# Fitting a nanobody to a helix and loop of MftB

A glycine sits on the exposed face of a helix in MftB, the mycofactocin biosynthesis chaperone from Actinomycetota. Having no side chain, it leaves the helix backbone open to a partner, here a nanobody. All effects on binding described below are estimated from modeled structures, and none has been tested experimentally.

Target sequence: MEDRGLPEVVRLKDARGERPENAAGIGAFWYEPEVWTLPISPAARVLYAGLCSFLAQGEVNRKDLRGTLKDHPDAAIADALGELVGKGLLRPVPDAAGASYEVRSARETER

Starting nanobody: EVQLVESGGGVVQPGGSLRLSCAASGFTFSNHYMYWYRQAAGIERELIASITTTGTINYVDSVKGRFTISRDNSENTMYLQMNSLRAEDTGLYYCASLNLWSSRSEPFGTVYWGQGTLVTVSS

Here is the predicted structure of the unmutated complex.
């Protein structure tokens, strides 16, 4: 049996570049509509948009991370995070300790 | 000591095949999502393939149908089978690992990188 759980904090760096004219969102929160056409799961899409809403804060705690995928178990959230890394939407910061990621543009991700 | 060691790179003709290995030690391999990246001269290191702890696989379009990623948790090893190699596949190939769970021995988000293995595709 694996003894594992979600992290207390995930740190985020905005690496999306300039906000495009077609961006969706409200105020400082925005995301690229191209996310809806990527071959990723619905959970991964919702998680990505949710993470974009925390970029001004630079981090998301465990409670808020769970809130992005309400009614999903922690395993599904972890799988969605891994999916986002695998698709290049999140990039691990190479020398950082803990859970630190760049949030990257959906337009830069190879389809 | 944590290590990721790539092997299997070499010189091959266009259309040829290579199998890369990434041998892991010093961490709980089965808890890590595994990734292959490559870096051609003068450009940024790019993700090419990934495999989750449960075996879910993703590829970038430029390698789909030609490359196959796999893992063997009992041997703590990830593989990349590269077929139908092209000149543009030339580059330094890196493995990377990512722990997406907190555990007693490894906190969430632990990331390790290998040193790379060179693949050269030329006539």
């Amino acid at each position: 049996m694996e003894d594992r759980g979600l992290p207390e904090v995930v740190r985020l760096k905005d690496a999306r570049g300039e906000r495009p004219e077609n961006a969706a969102g409200i105020g400082a929160f925005w995301y690229e509509p191209e996310v809806w056409t990527l071959p990723i799961s619905p959970a991964a899409r919702v998680l990505y948009a949710g993470l974009c809403s925390f970029l001004a804060q630079g981090e998301v705690n465990r409670k808020d991370l769970r809130g992005t995928l309400k009614d999903h178990p922690d395993a599904a959230i972890a799988d969605a995070l891994g999916e986002l890394v695998g698709k290049g939407l999140l990039r691990p910061v190479p020398d950082a300790a803990g859970a630190s990621y760049e949030v990257r543009s959906a337009r830069e991700t190879e389809r | 000591e944590v290590q990721l060691v790539e092997s299997g790179g070499g010189v091959v003709q266009p259309g040829g095949s290579l199998r890369l290995s990434c041998a892991a030690s010093g961490f709980t391999f089965s808890n890590h999502y595994m990734y292959w990246y490559r870096q051609a001269a003068g450009i940024e290191r790019e993700l090419i393939a990934s495999i989750t702890t449960t075996g879910t696989i993703n590829y970038v379009d430029s390698v789909k149908g030609r490359f196959t990623i796999s893992r063997d948790n009992s041997e703590n090893t990830m593989y990349l089978q590269m077929n139908s190699l092209r000149a543009e596949d030339t580059g330094l190939y890196y493995c990377a690992s990512l722990n997406l769970w907190s555990s007693r021995s490894e906190p969430f988000g632990t990331v390790y990188w290998g040193q790379g293995t060179l693949v050269t595709v030329s006539s």

Numbering runs sequentially along each chain, not by an antibody scheme. The glycine is target Gly82, and in the starting model binder Tyr33 lies over it while hydrogen bonding to target Asp79. CDR3, the nanobody's third binding loop, reaches both this helix and the target's N-terminal loop. Each round compares one swap with the reference, the best design so far.

## CDR3 and the middle of the helix

In round 1, the binder swap Arg104→Lys is predicted to be neutral. Either side chain only grazes target Asp3 from CDR3. The positive charge is conserved and the contact is marginal, so there is probably little to gain or lose. The starting design remains the reference.

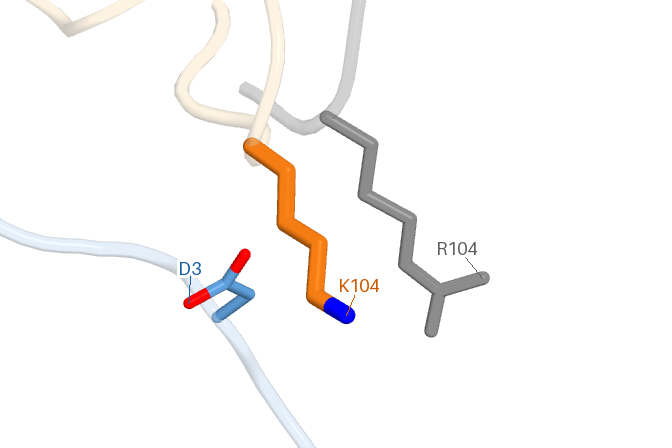
Binder Arg104→Lys beside target Asp3, with the old side chain in gray, the new one in orange and the target residue in blue. Throughout, dashed lines are the polar contacts of just the one model drawn; the discussion ignores those that don't recur across predictions.

Round 2 tries Tyr33→Lys in CDR1 and gives a poorer predicted binder. Tyrosine covers target Gly82 and hydrogen bonds to Asp79. Lysine might seem a natural partner for that aspartate, but the variant cannot be placed reliably, so its contacts offer no explanation. Tyr33 stays.

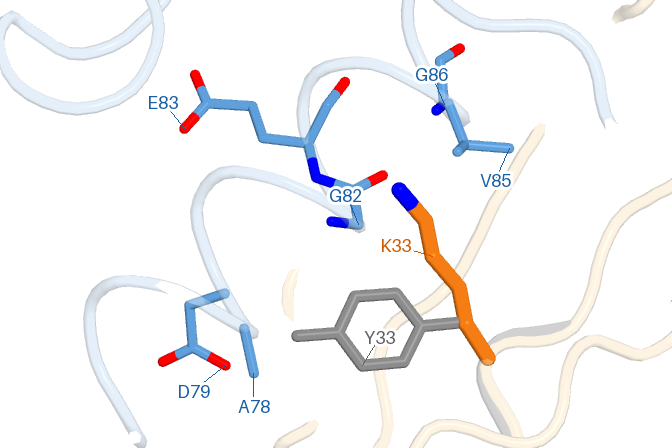
Binder Tyr33→Lys, laid onto the earlier design's pose, with target residues including Asp79, Gly82 and Glu83.

Val111→Met, in round 3, is predicted to be beneficial. At this CDR3 position valine touches target Pro92, on a strand, whereas methionine also reaches Val85 on the helix. The longer, flexible side chain plausibly fills the nonpolar space between them. Elsewhere, binder Tyr33 loses its hydrogen bond to target Asp79, and binder Asp61 no longer sits near the like charge of target Glu110. This variant becomes the reference.

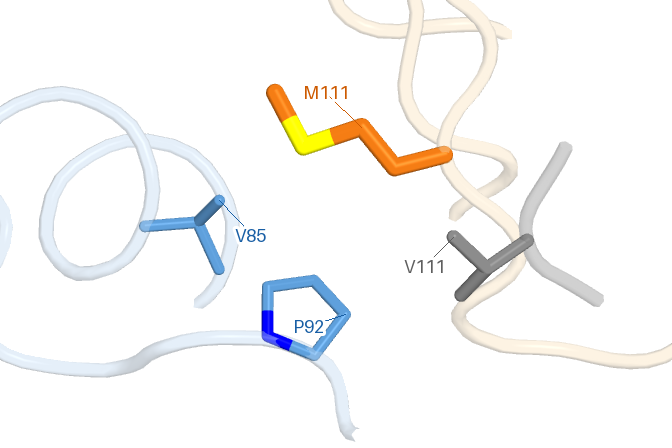
Binder Val111→Met with target Val85 and Pro92.

Round 4 repeats Tyr33→Lys with Met111 in place, and the swap is predicted to be deleterious. Tyrosine now rests against target Asp79, Gly82 and Glu83, while lysine keeps only Gly82. It forms no salt bridge with either acidic neighbor, so its charge apparently does not repay the lost packing. The reference is unchanged.

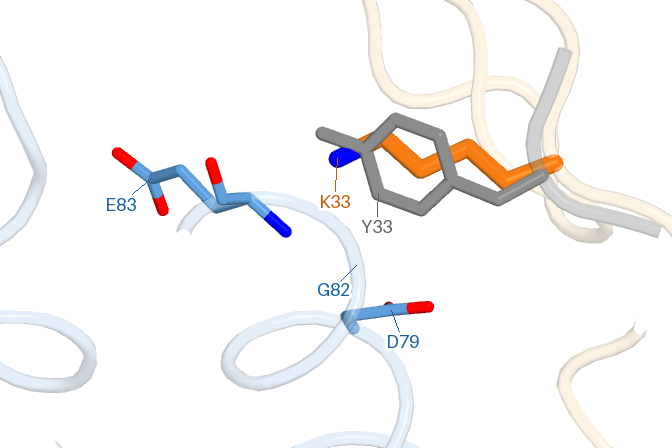
Binder Tyr33→Lys with target Asp79, Gly82 and Glu83.

In round 5, Ser105→Tyr makes neither a better nor a poorer predicted binder. Neither residue holds a consistent contact with the target from this part of CDR3. Binder Leu100 gains contacts with target Leu81 and Gly82, but without evident benefit, and the swap is left behind.

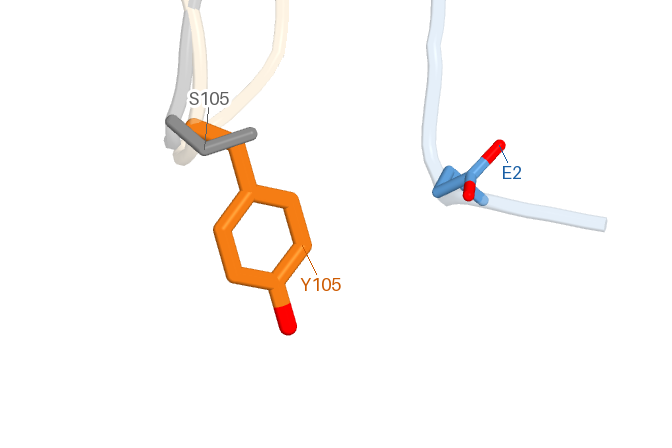
Binder Ser105→Tyr with target Glu2.

Round 6 brings Leu100→Val, also in CDR3, and yields a better predicted binder. Both side chains touch target Ala78, so the direct contact does not explain the difference. Nearby, however, binder Ser102 gains a contact with target Pro7, which suggests that the more compact valine lets CDR3 settle against the N-terminal loop. Val100 joins Met111 in the reference.

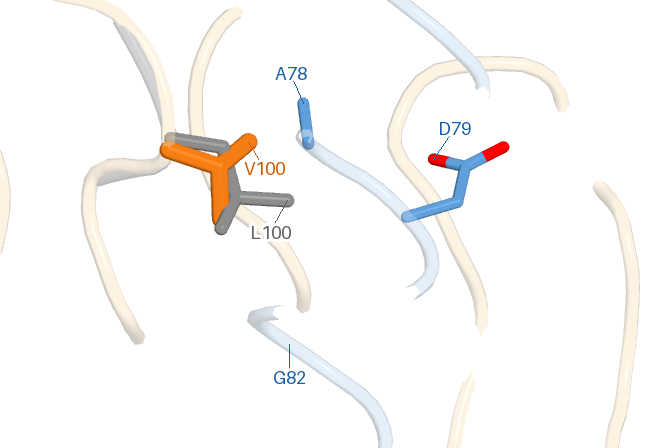
Binder Leu100→Val with target Ala78, Asp79 and Gly82.

## Where the N-terminal loop meets the helix

Trp101→Tyr, the CDR3 swap of round 7, is predicted to be strongly deleterious. Tryptophan spans target Arg4, Gly5 and Leu6 in the loop and Asp74, Ala75 and Ala78 in the helix. Tyrosine makes no lasting contact, and the nanobody shifts position. Among other changes, binder Asn31 loses its hydrogen bond to target Arg4, and binder Glu44 approaches the like charge of target Glu102. A single ring seems unable to replace the broad indole, so Trp101 is retained.

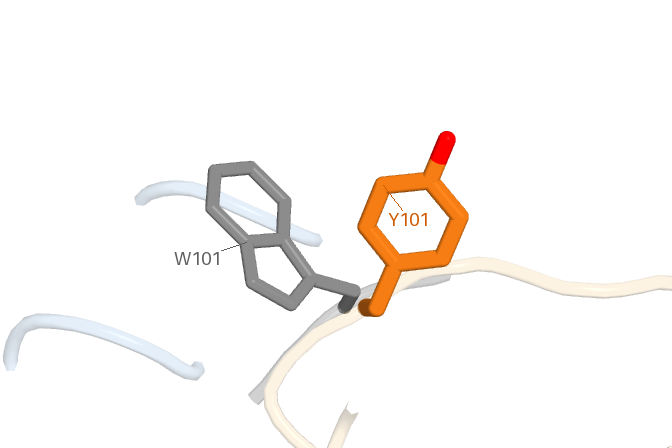
Binder Trp101→Tyr, with the old binder laid onto the new pose and no target residue close enough to be drawn.

Round 8, Asn31→Tyr in CDR1, produces a much poorer predicted binder. Asparagine hydrogen bonds to target Arg4, whereas tyrosine lies against Glu2 and Arg4 without that bond. Binder Tyr35 also loses contact with target Gly82, binder Trp101 with target Leu6, and binder Tyr37 gives up a hydrogen bond to the backbone of target Gly86. The bulky ring may both remove a useful polar interaction and disturb the wider fit. Asn31 stays.

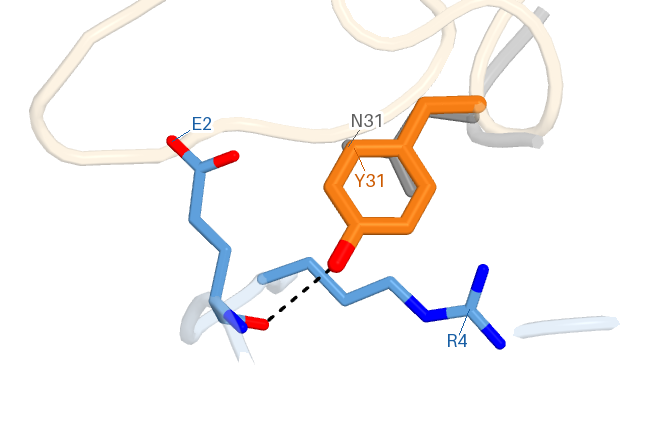
Binder Asn31→Tyr with target Glu2 and Arg4.

In round 9, Val100→Phe is predicted to be strongly deleterious. Valine sits against target Ala78, but the phenylalanine variant has no trustworthy modeled placement. Crowding against the helix would fit the earlier preference for valine over leucine, although that remains a conjecture. The reference keeps Val100.

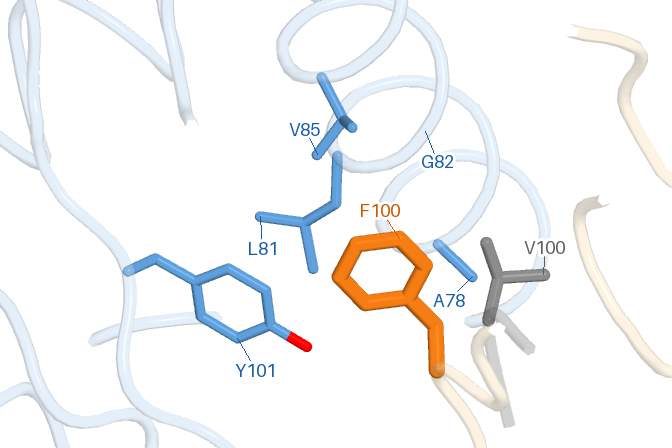
Binder Val100→Phe with target Ala78, Leu81, Gly82, Val85 and Tyr101.

## The acidic edge of the helix

Round 10 tests Tyr33→Leu, which is predicted to be neutral. Leucine preserves the contacts with target Asp79 and Gly82 but not Glu83. Binder Thr52, Thr53 and Thr54 gain hydrogen bonds to Asp79, while binder Tyr35 loses its contact with Gly82. These changes may offset one another, and an aromatic ring appears dispensable at position 33. The swap is not carried forward.

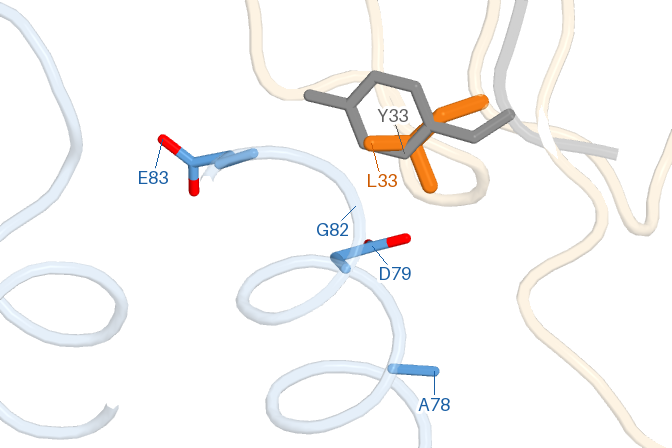
Binder Tyr33→Leu with target Ala78, Asp79, Gly82 and Glu83.

Tyr33→Lys returns in round 11, now alongside Val100 and Met111, and gives a much poorer predicted binder. Lysine again touches target Gly82 while losing Asp79 and Glu83, and binder Tyr35 loses Gly82. Leucine tolerates the same Tyr35 loss, so the likelier problem is a charged group where the helix favors uncharged packing. The reference stands.

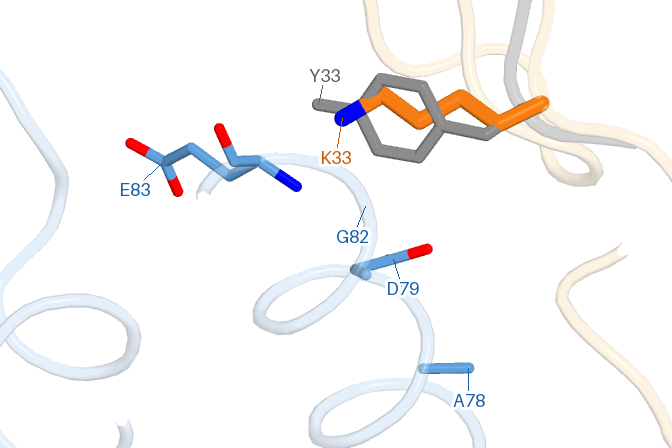
Binder Tyr33→Lys with target Ala78, Asp79, Gly82 and Glu83.

Round 12 moves to CDR2 with Thr52→Ser, a swap predicted to be beneficial. Threonine simply rests against target Asp79, whereas serine hydrogen bonds to it. Both carry a hydroxyl, and removing the methyl group probably frees it to point toward the carboxylate. Although binder Trp101 loses its contact with target Leu6, this variant becomes the reference.

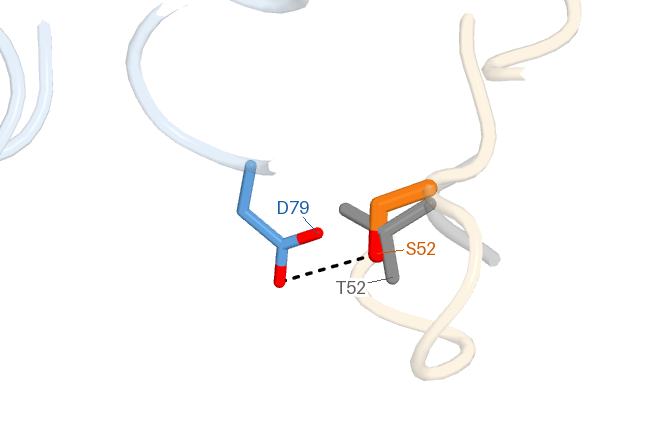
Binder Thr52→Ser with target Asp79.

## Across the loop and the helix face

In round 13, Trp101→Leu makes a far poorer predicted binder. Leucine retains target Gly5 and Ala78 but misses Arg4, Asp74 and Ala75, all of which tryptophan reaches. New hydrogen bonding between binder Thr53 and target Asp79 does not make up the loss. Together with the tyrosine result, this suggests that the position needs breadth, beyond mere hydrophobicity or aromaticity. Trp101 is kept.

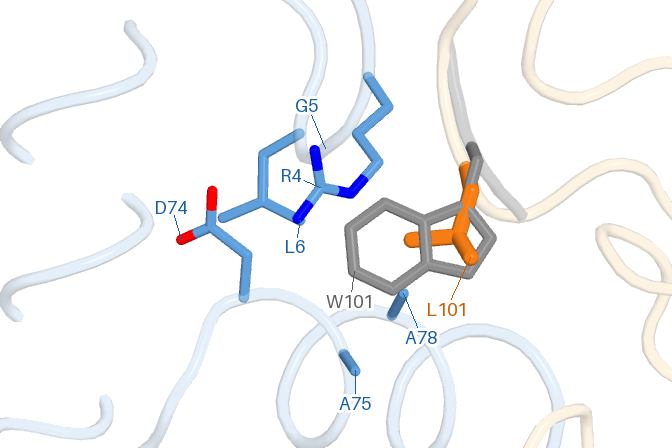
Binder Trp101→Leu with target Arg4, Gly5, Leu6, Asp74, Ala75 and Ala78.

The prediction for Tyr33→Phe, in round 14, is neutral. Both rings cover target Asp79 and Gly82. The tyrosine hydroxyl makes no hydrogen bond to the target in this reference, which probably explains why removing it matters little. Tyrosine remains in place.

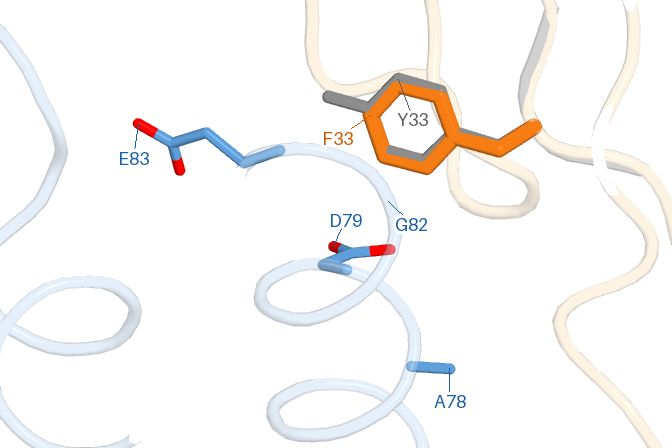
Binder Tyr33→Phe with target Ala78, Asp79, Gly82 and Glu83.

Round 15 introduces Ser103→Asn in CDR3 and leaves predicted binding about the same. Serine only brushes target Asp3, while asparagine leans against Arg4. The new contact seems to add little, and the reference keeps serine.

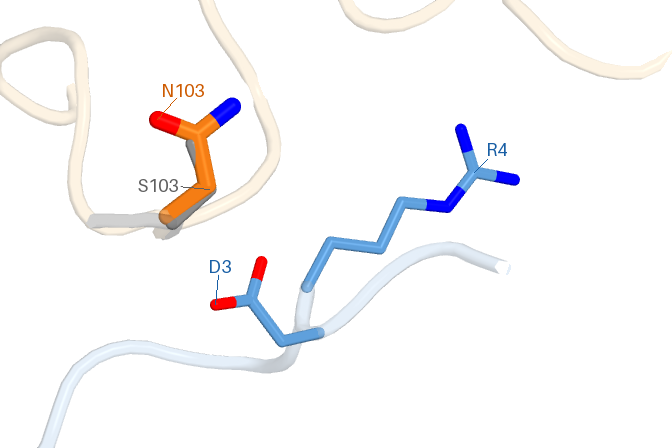
Binder Ser103→Asn with target Asp3 and Arg4.

In round 16, Tyr33→Glu is predicted to be deleterious. Glutamate still touches target Gly82, but it replaces the ring's contact with Asp79 with a nearby negative charge. Repulsion is a plausible cause, although the lysine results suggest that neither charge suits this position. Binder Ser103 gains a contact with target Arg4 without rescuing the variant, and the swap is dropped.

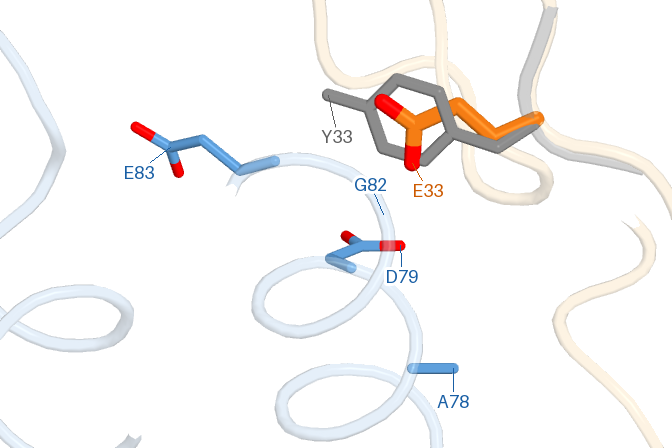
Binder Tyr33→Glu with target Ala78, Asp79, Gly82 and Glu83.

## The whole interface

The best design is the reference set in round 12, which carries Thr52→Ser/Leu100→Val/Val111→Met. It is a far better predicted binder than the starting nanobody, and its interface is modeled with confidence.

Final nanobody: EVQLVESGGGVVQPGGSLRLSCAASGFTFSNHYMYWYRQAAGIERELIASISTTGTINYVDSVKGRFTISRDNSENTMYLQMNSLRAEDTGLYYCASLNVWSSRSEPFGTMYWGQGTLVTVSS

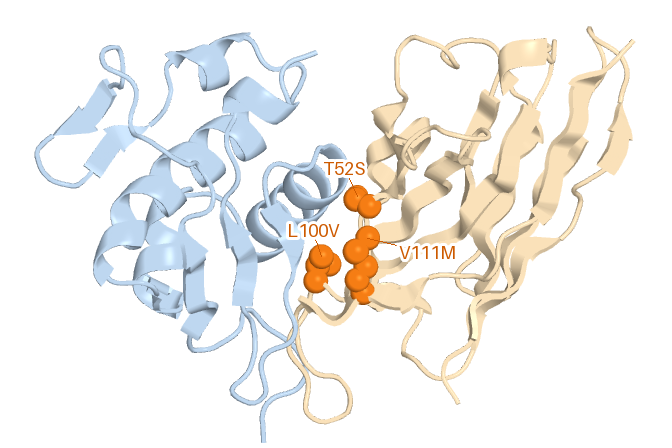
The final complex, with the target in pale blue, the binder in pale orange and the side chains that differ from the start as orange spheres.

Against MftB, the predictions favor a CDR3 that bridges the N-terminal loop and the helix. Binder Trp101 provides that span, and both smaller replacements are costly. Beside it, binder Ser102 forms a backbone hydrogen bond with target Gly5. Nonpolar side chains do best when sized to their sites, with compact binder Val100 against target Ala78 and long binder Met111 across target Val85 and Pro92. Binder Leu98 also meets Val85, and binder Phe108 contacts target Pro7, Leu81, Ala99 and Tyr101, although no swap tests either position.

Over target Gly82, the predictions favor an uncharged packing residue at binder position 33, where tyrosine, phenylalanine and leucine serve about equally. Two charged target residues are well met by small, neutral hydrogen-bonding partners: Arg4 by binder Asn31, and Asp79 by binder Ser52 together with Thr54. The swaps tried at binder positions 103 to 105 make little predicted difference. The models argue against either charge at position 33, a bulky ring at 31 or 100, and a smaller side chain in place of tryptophan at 101.